# Antibody Fv variants against L-rhamnose mutarotase

Target, bacterial L-rhamnose mutarotase: MSLSDATRPQYGSTNPSPAEQAEKGVQRYSAAVELLPEKEELYRELHASVWPDVVAALKRANIQNYSIHVLELGGKKYLFQYFEYVGDDPKRDFASIGQDPTTRDEWWPITDACQSRIEGTPEGEQWLPGEMVMHLP

Starting Fv, heavy (HC) and light (LC) chains each numbered sequentially: VH: QVQLVQSGAEVKKPGASVKVSCKASGYKDKFHMDHWVRQAPGQGLEWMGYIFPNIEFRKYNEKFRGKATMTSDTSASTAYMELSSLRSDDTAVYYCARRTGSTNHLEYWGQGTTVTVSS VL: DIVMTQSPSTLSASVGDRVTITCKASQDIGFPIAWYQQKPGKAPKLLISDSSSVASGVPSRFSGSGSGTEFTLTISSLQPDDFATYFCQQRSFYPPTFGQGTKLEIK

Computed backbone of the complex, before any changes:
């Protein structure tokens, strides 16, 4: 049963529309990807001290409150990420992350090797995007 | 102190192969990338690629794909680069270089290994 | 591949001189470059990271600047130890590429 055929976004006092988020200057993103069990120890070790250039690239892209959580669902492990964007041009700023050579050439290839894309992930994306349904400040 | 010590000079005939080693000591960082750089006589530096040993992830400069094979033995703290089907224009000094996750650029370098290909 | 063109290819100078070495990228690279020093028979040594940050243990007479397509390395007062070949390196575009080198010789 496909849920996407029957659902539309429901905006309200605790679920601001994308336009309302942009007006307030904070846009919120979430996504998921499968974590390969044989790579979990490495993944955790890498993220215990994220490389300074990667941190700098994320900060330059106006990203804050970035977290990644591990959950086990149906016998598989998944990574769920959340972050906030506080800039004024998300297309430019998100593209700038991959212009950082450490992130593009080392960090992402290495961390992607720890992951498996979830079915339905858009072409060209590593993580399956989530849709925000509730936010309370 | 991190020190990288490479294997000694090699003289090879065309068509042979050579395997250069790079042994690390004094290593403190949890993660590193081992890079290889070549310098032909009287020439500049060319980046060849890197290996991330923990998962044996390799990224090659396309110019050297099929010519160079990078491997690692983490128990011996040693990186290797093998050159196959040697030609006279493979004559060069080959450097290993290491960066850690805490730096942007190649901070530690081996002393270089001279490979001479002559008939 | 991005071509990094250094000028001059060879520079003759005296102890105490101020020298400037230029590195020009074949297109706007947008991100920091590095500068390396290499003495004959020795491995390269990192001098400048992030276009302008002096590496640990490098004398303060070395400085770097620039962005976009043009970058400079400056040595404010040459010392005998500074006679070497200097290379710039970009890694904004894959593959990383080095300049052809600038040989700094004693006059």
């Amino acid at each position: 049963m496909s849920l996407s055929d029957a659902t539309r976004p429901q905006y309200g006092s605790t679920n601001p529309s994308p336009a309302e988020q942009a007006e307030k200057g904070v846009q919120r993103y979430s996504a998921a990807v499968e974590l390969l069990p044989e790579k979990e120890e490495l993944y955790r070790e890498l993220h215990a001290s994220v490389w300074p250039d990667v941190v700098a690239a994320l900060k330059r892209a106006n990203i804050q409150n970035y977290s990644i959580h591990v959950l086990e669902l149906g016998g598989k492990k998944y990574l769920f990420q959340y972050f906030e964007y506080v800039g004024d041009d998300p297309k430019r700023d998100f593209a700038s992350i991959g212009q950082d050579p450490t992130t593009r050439d080392e960090w992402w290839p290495i961390t992607d090797a720890c992951q498996s894309r979830i079915e339905g992930t858009p072409e060209g994306e590593q993580w399956l995007p989530g849709e925000m349904v509730m936010h309370l400040p | 102190q991190v020190q990288l010590v490479q294997s000694g000079a090699e003289v090879k005939k065309p068509g042979a192969s050579v395997k250069v080693s790079c042994k690390a000591s004094g290593y403190k960082d949890k993660f590193h990338m081992d890079h290889w750089v070549r310098q032909a006589p009287g020439q500049g530096l060319e980046w060849m690629g890197y290996i991330f040993p923990n998962i044996e992830f390799r990224k090659y400069n396309e110019k050297f794909r099929g010519k160079a094979t990078m491997t690692s033995d983490t128990s011996a703290s040693t990186a290797y680069m093998e050159l196959s089907s040697l030609r006279s224009d493979d004559t060069a000094v080959y450097y290993c270089a290491r960066r850690t996750g805490s730096t942007n650029h190649l901070e530690y370098w081996g002393q270089g290994t001279t490979v001479t290909v002559s008939s | 591949d991005i071509v990094m063109t250094q000028s001059p290819s060879t520079l003759s100078a005296s102890v105490g001189d101020r020298v400037t070495i230029t590195c020009k990228a074949s297109q706007d690279i947008g991100f920091p470059i590095a500068w390396y020093q290499q003495k004959p028979g020795k491995a390269p040594k990192l001098l400048i990271s992030d276009s302008s940050s002096v590496a640990s243990g490098v004398p303060s007479r070395f400085s770097g600047s620039g962005s976009g397509t043009e970058f400079t390395l400056t040595i404010s007062s040459l010392q005998p130890d500074d006679f070497a070949t200097y290379f710039c390196q970009q890694r904004s575009f894959y593959p990383p590429t080095f300049g052809q080198g600038t040989k700094l010789e004693i006059k």

Nothing was measured experimentally; all structures and binding outcomes were computational predictions.

## 1. HC F52L / LC F31H

Swapping in HC F52L / LC F31H gave a weaker predicted binder than the start, which remained the current lead. HC F52 had rested against target L42 and I110, and LC F31 against target Q99, D100 and P101. The variant could not be placed reliably on the target, so contacts could not explain the loss.

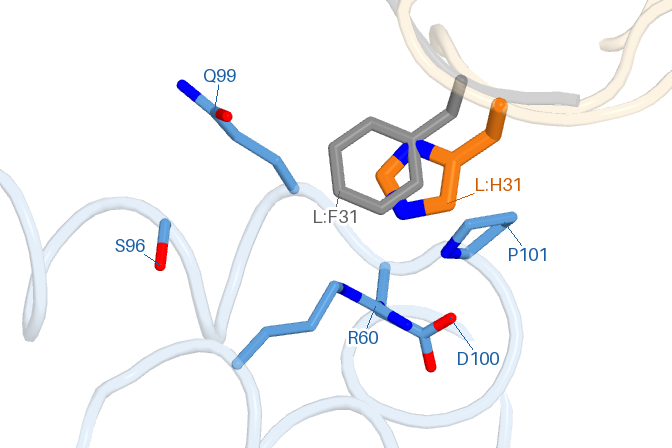
LC F31H near target R60, Q99, D100 and P101, with the old side chain gray, the new one orange and target residues blue. The close-ups each come from a single predicted structure, whose polar contacts are dashed; the text follows the consensus of the predictions, so the two can differ.

## 2. LC Y94L

Predicted binding after LC Y94L was on par with that of the current lead. The tyrosine had grazed target R104 and D105, while leucine settled against D105. That closer contact brought no evident benefit, and the replacement was not kept.

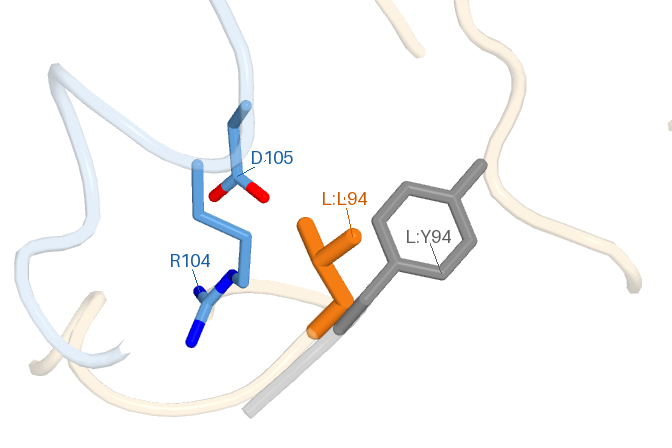
LC Y94L beside target R104 and D105.

## 3. LC P32Y

Once LC P32Y was made, the Fv was predicted to grip more tightly than the current lead. This CDR-L1 proline had made no lasting contact. Tyrosine hydrogen-bonded to target R60 and D100 and lay against P101, its ring and hydroxyl suiting a partly polar surface.

These gains apparently outweighed the costs: LC F31 lost contact with target D100 and P101, HC M33 lost target E106, and LC D50 came near the similarly charged target D53. The replacement was carried forward.

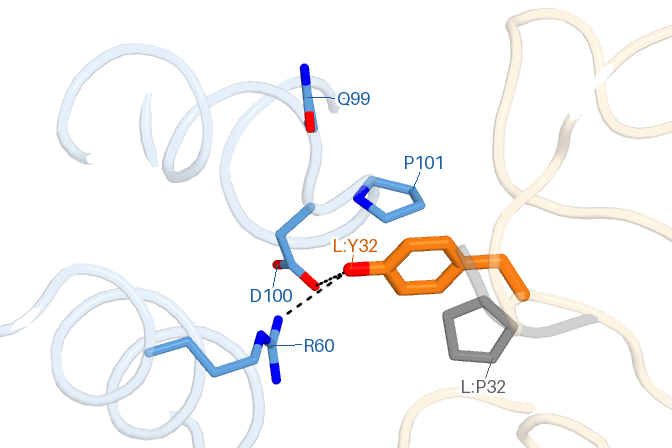
LC P32Y with target R60, Q99, D100 and P101.

## 4. HC N104D / LC Y32F

With HC N104D / LC Y32F swapped in, the Fv ended up a weaker predicted binder, and the current lead stayed. LC F32 contacted target Q99, D100 and P101 but lacked the hydroxyl that had bonded to R60 and D100. HC D104 exchanged a hydrogen bond to target D53 for a negative charge beside it. Either change could have hurt, and gains elsewhere, including a salt bridge from HC K59 to target D105, did not compensate.

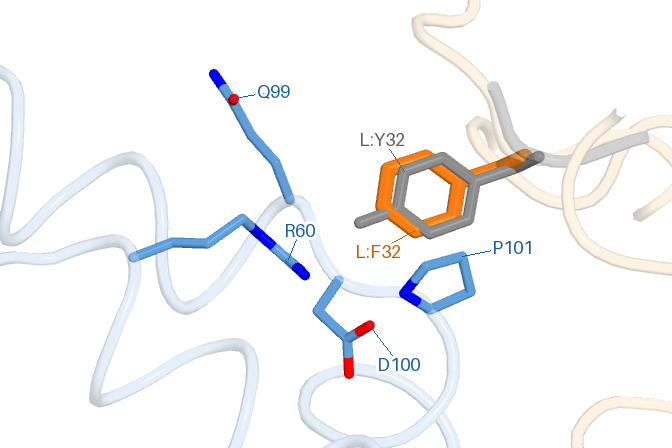
LC Y32F with target R60, Q99, D100 and P101.

## 5. HC M33G/F52L/N104A

Computed binding after HC M33G/F52L/N104A was better than that of the current lead, and all three replacements were kept. HC G33 gave up methionine's contact with target W51, and HC A104 lost the hydrogen bond to target D53. HC L52 lay against target E106 and P109, whereas phenylalanine had met L42 and I110.

Meanwhile, HC F31 gained target W51 and I110 and HC H35 hydrogen-bonded to target E106, although HC I55 left target K39. Smaller side chains may have let neighbors seat better, but no single replacement could be credited.

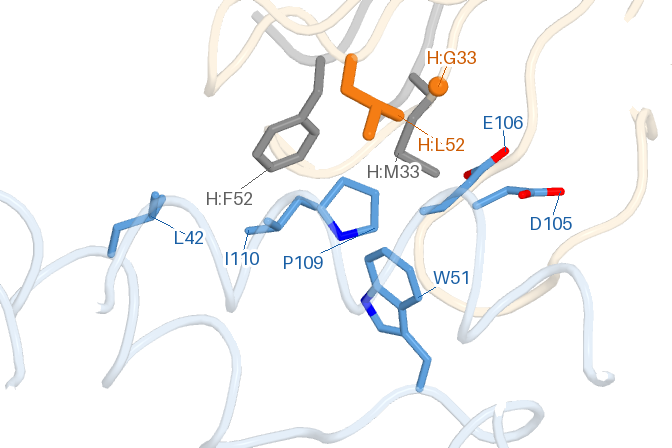
HC F52L and HC M33G among target L42, W51, E106, P109 and I110.

## 6. HC K30R / LC Y94L

Once HC K30R / LC Y94L was introduced, the modelled grip was tighter, and this variant became the current lead. HC R30 preserved the salt bridge to target E45 and shifted its packing from L42 to E45. LC L94 again met target D105. Its neutral result in variant 2 pointed toward the arginine, whose broad charged group suits a carboxylate, but the changed background left this uncertain.

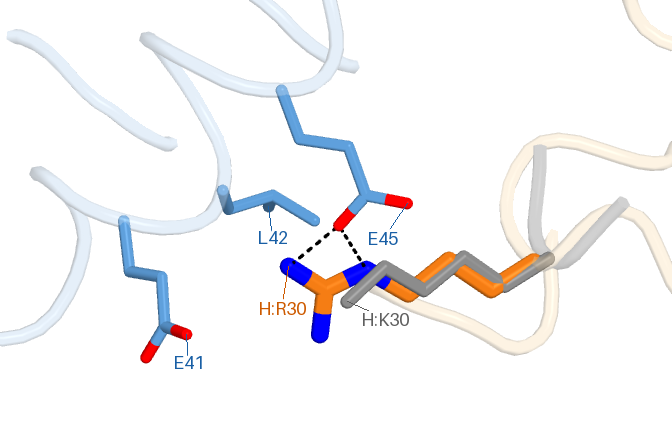
HC K30R near target E41, L42 and E45.

## 7. HC S102A/T103S / LC R91V

Swapping in HC S102A/T103S / LC R91V produced a weaker predicted binder than the current lead, and the set was dropped. In CDR-L3, LC R91 had formed a salt bridge with target D53, a hydrogen bond to T102 and a contact with P101. Valine kept only the last.

HC A102 touched the target only lightly, while HC S103 gained a backbone hydrogen bond to target D53. Losing arginine's polar interactions was a plausible cause, although contacts elsewhere also lapsed.

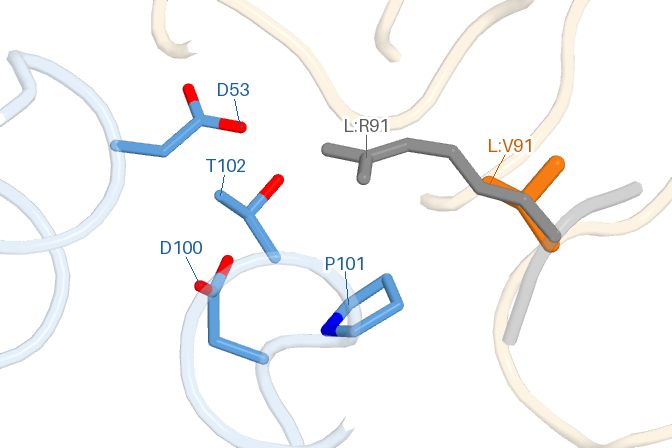
LC R91V with target D53, D100, P101 and T102.

## 8. LC G30S

Expected binding after LC G30S matched that of the current lead. Neither glycine nor serine engaged the target steadily from this CDR-L1 position, consistent with the unchanged result. Glycine was retained.

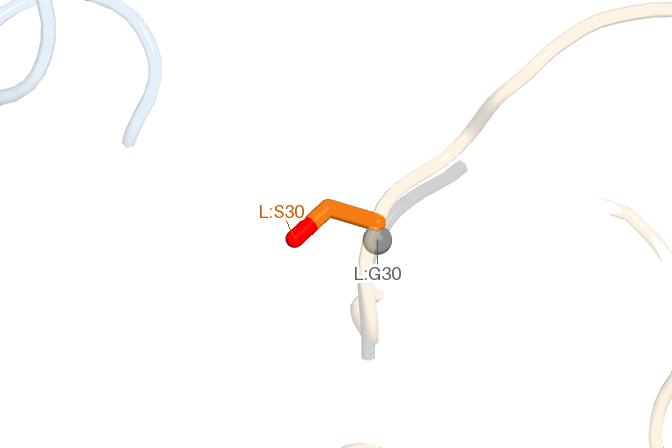
LC G30S, with no target residue close enough to draw.

## 9. HC H105A

Once HC H105A was made, the Fv was predicted to hold about as tightly as the current lead, which stayed. Neither side chain made a persistent target contact from CDR-H3. The hydrogen bond from LC Y32 to target D100 disappeared, suggesting that this particular bond was dispensable.

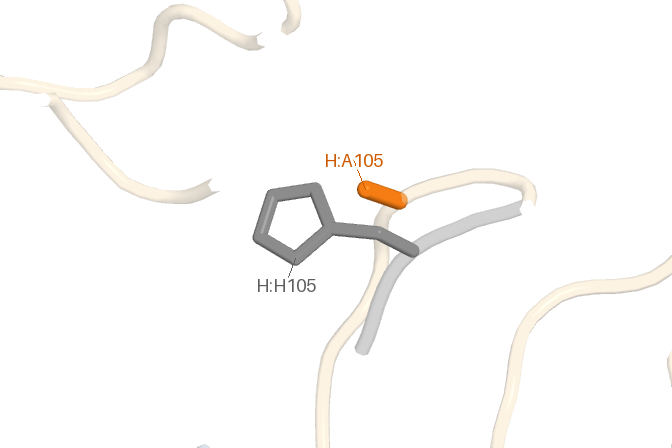
HC H105A, with no target residue near enough to show.

## 10. HC N54V/S102A/T103S

With HC N54V/S102A/T103S swapped in, the Fv ended up a stronger predicted binder and became the current lead. In CDR-H2, HC N54 had only brushed target K39, whereas valine nestled against the hydrophobic target residues L42 and I110. HC A102 and HC S103 merely skimmed target P52 and D53, respectively.

HC R30 lost its packing against target E45, and LC Y32 its bond to target D100. Better hydrophobic matching seemed the likeliest source of the gain, though valine was not tested alone.

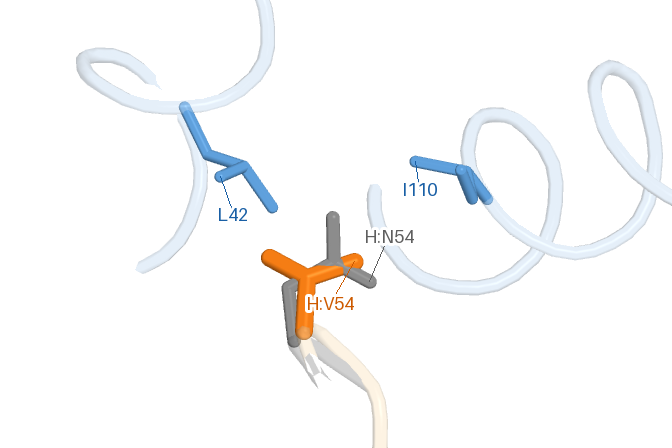
HC N54V beside target L42 and I110.

## 11. HC F31R/G101L / LC F31L

Predicted binding after HC F31R/G101L / LC F31L was far worse than that of the current lead, so none was kept. In CDR-H1, HC F31 had spanned target L42, E45, L46, W51 and I110. Arginine added a salt bridge to target E45 and a hydrogen bond to its backbone, but lost W51 and I110.

HC L101 placed bulk against target W51, and LC L31 lost phenylalanine's contact with target R60. A charge in a largely hydrophobic patch probably hurt, although the effects were not separated.

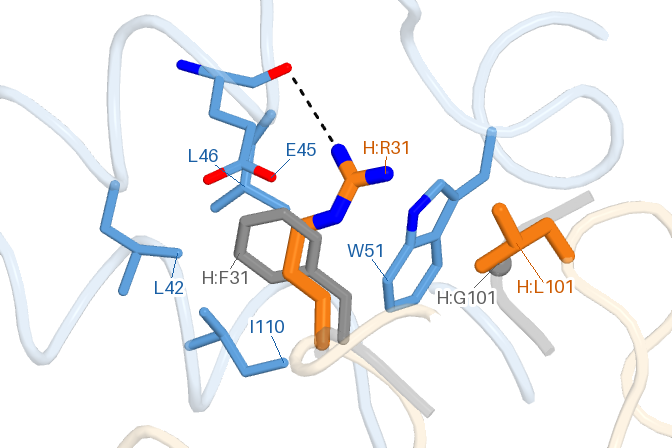
HC F31R/G101L among target L42, E45, L46, W51 and I110.

## 12. HC P53I / LC F31D/R91V

Once HC P53I / LC F31D/R91V was introduced, the computed grip was far looser, and the current lead stood. HC I53, like the proline, had no stable target contact. LC D31 lost target R60, and LC V91 lost the polar links to target D53 and T102 while only grazing P101 and R104.

New backbone hydrogen bonds from HC S103 and HC A104 to target D53 did not rescue the variant. The LC losses offered a likely explanation, but removing proline might also have disturbed CDR-H2.

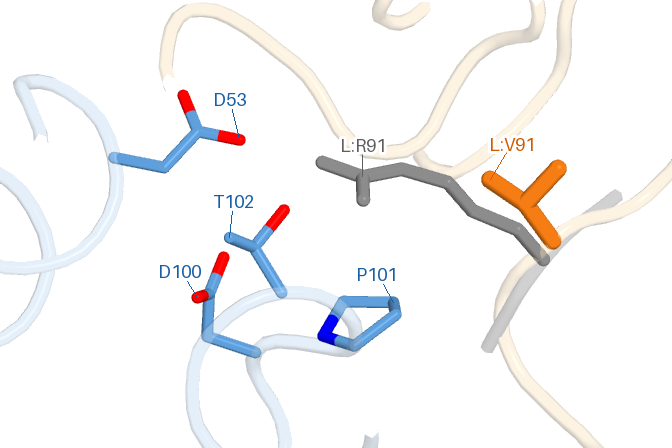
LC R91V near target D53, D100, P101 and T102.

## 13. LC R91L/S92F

Swapping in LC R91L/S92F left a weaker predicted binder than the current lead, and the pair was discarded. LC L91 still met target P101 and made a backbone hydrogen bond to R104, but lost the bonds to D53 and T102. LC F92 kept its backbone bond to target R104 and added contact with Q99. Extra nonpolar surface apparently could not replace arginine's polar interactions.

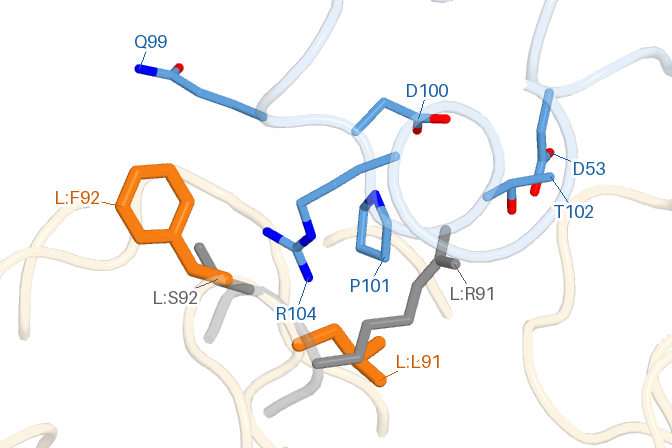
LC R91L/S92F with target D53, Q99, P101, T102 and R104.

## 14. HC F31D/V54F/G101I

Modelled binding after HC F31D/V54F/G101I was far worse than that of the current lead, which was retained. HC D31 surrendered the ring's contacts and put a negative charge near target E45. HC F54 made a backbone hydrogen bond to target K39 but lost L42 and I110, while HC I101 leaned on target P52. Uncovering the hydrophobic patch and adding repulsion probably both contributed.

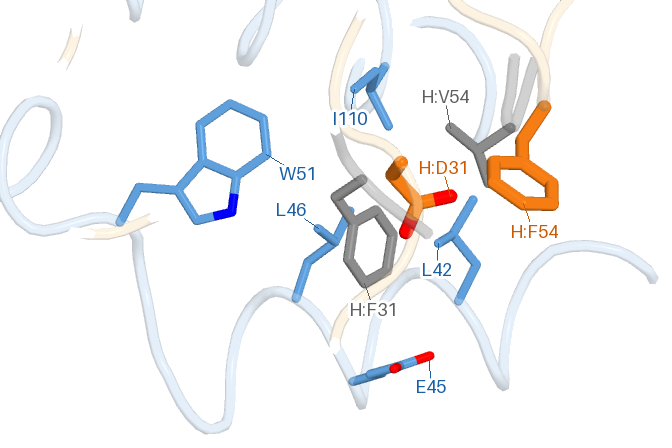
HC F31D/V54F among target L42, E45, L46, W51 and I110.

## Final design and target preferences

Variant 10 was the best overall, with a confidently modelled interface and far better predicted binding than the start. It carried HC K30R/M33G/F52L/N54V/S102A/T103S/N104A and LC P32Y/Y94L.

Final sequences: VH: QVQLVQSGAEVKKPGASVKVSCKASGYKDRFHGDHWVRQAPGQGLEWMGYILPVIEFRKYNEKFRGKATMTSDTSASTAYMELSSLRSDDTAVYYCARRTGASAHLEYWGQGTTVTVSS VL: DIVMTQSPSTLSASVGDRVTITCKASQDIGFYIAWYQQKPGKAPKLLISDSSSVASGVPSRFSGSGSGTEFTLTISSLQPDDFATYFCQQRSFLPPTFGQGTKLEIK

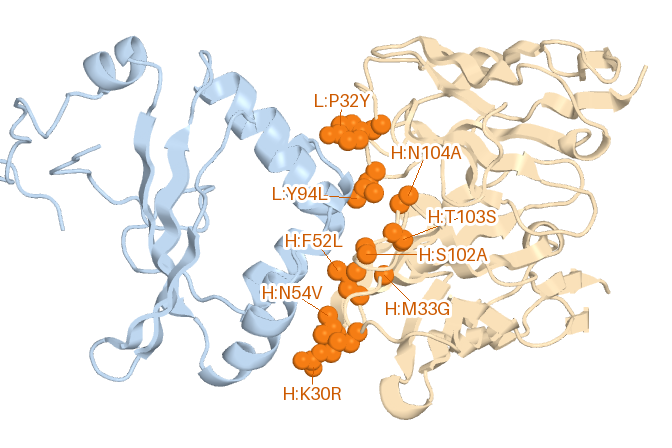
The final complex, with the target pale blue, the binder pale orange and side chains differing from the start as orange spheres.

The predictions favored nonpolar coverage of target L42, L46, W51, P109 and I110: an aromatic ring at HC 31 and aliphatic side chains at HC 52 and 54, supported by HC I55 and HC F57. Small residues at HC 33 and 104 accompanied that fit.

They also favored positive partners for the target's acids, with HC R30 at target E45, HC R99 at target E106 and LC R91 at target D53. Tyrosine at LC 32, bonding to target R60 and covering P101, was the only gain isolated to one replacement. HC H35, HC Y50 and the LC S92 backbone supplied further hydrogen bonds.

On evidence from combined replacements, the predictions disfavored charge at HC 31, an acid at HC 104, bulk at HC 101, aliphatic residues at LC 91 and loss of phenylalanine at LC 31.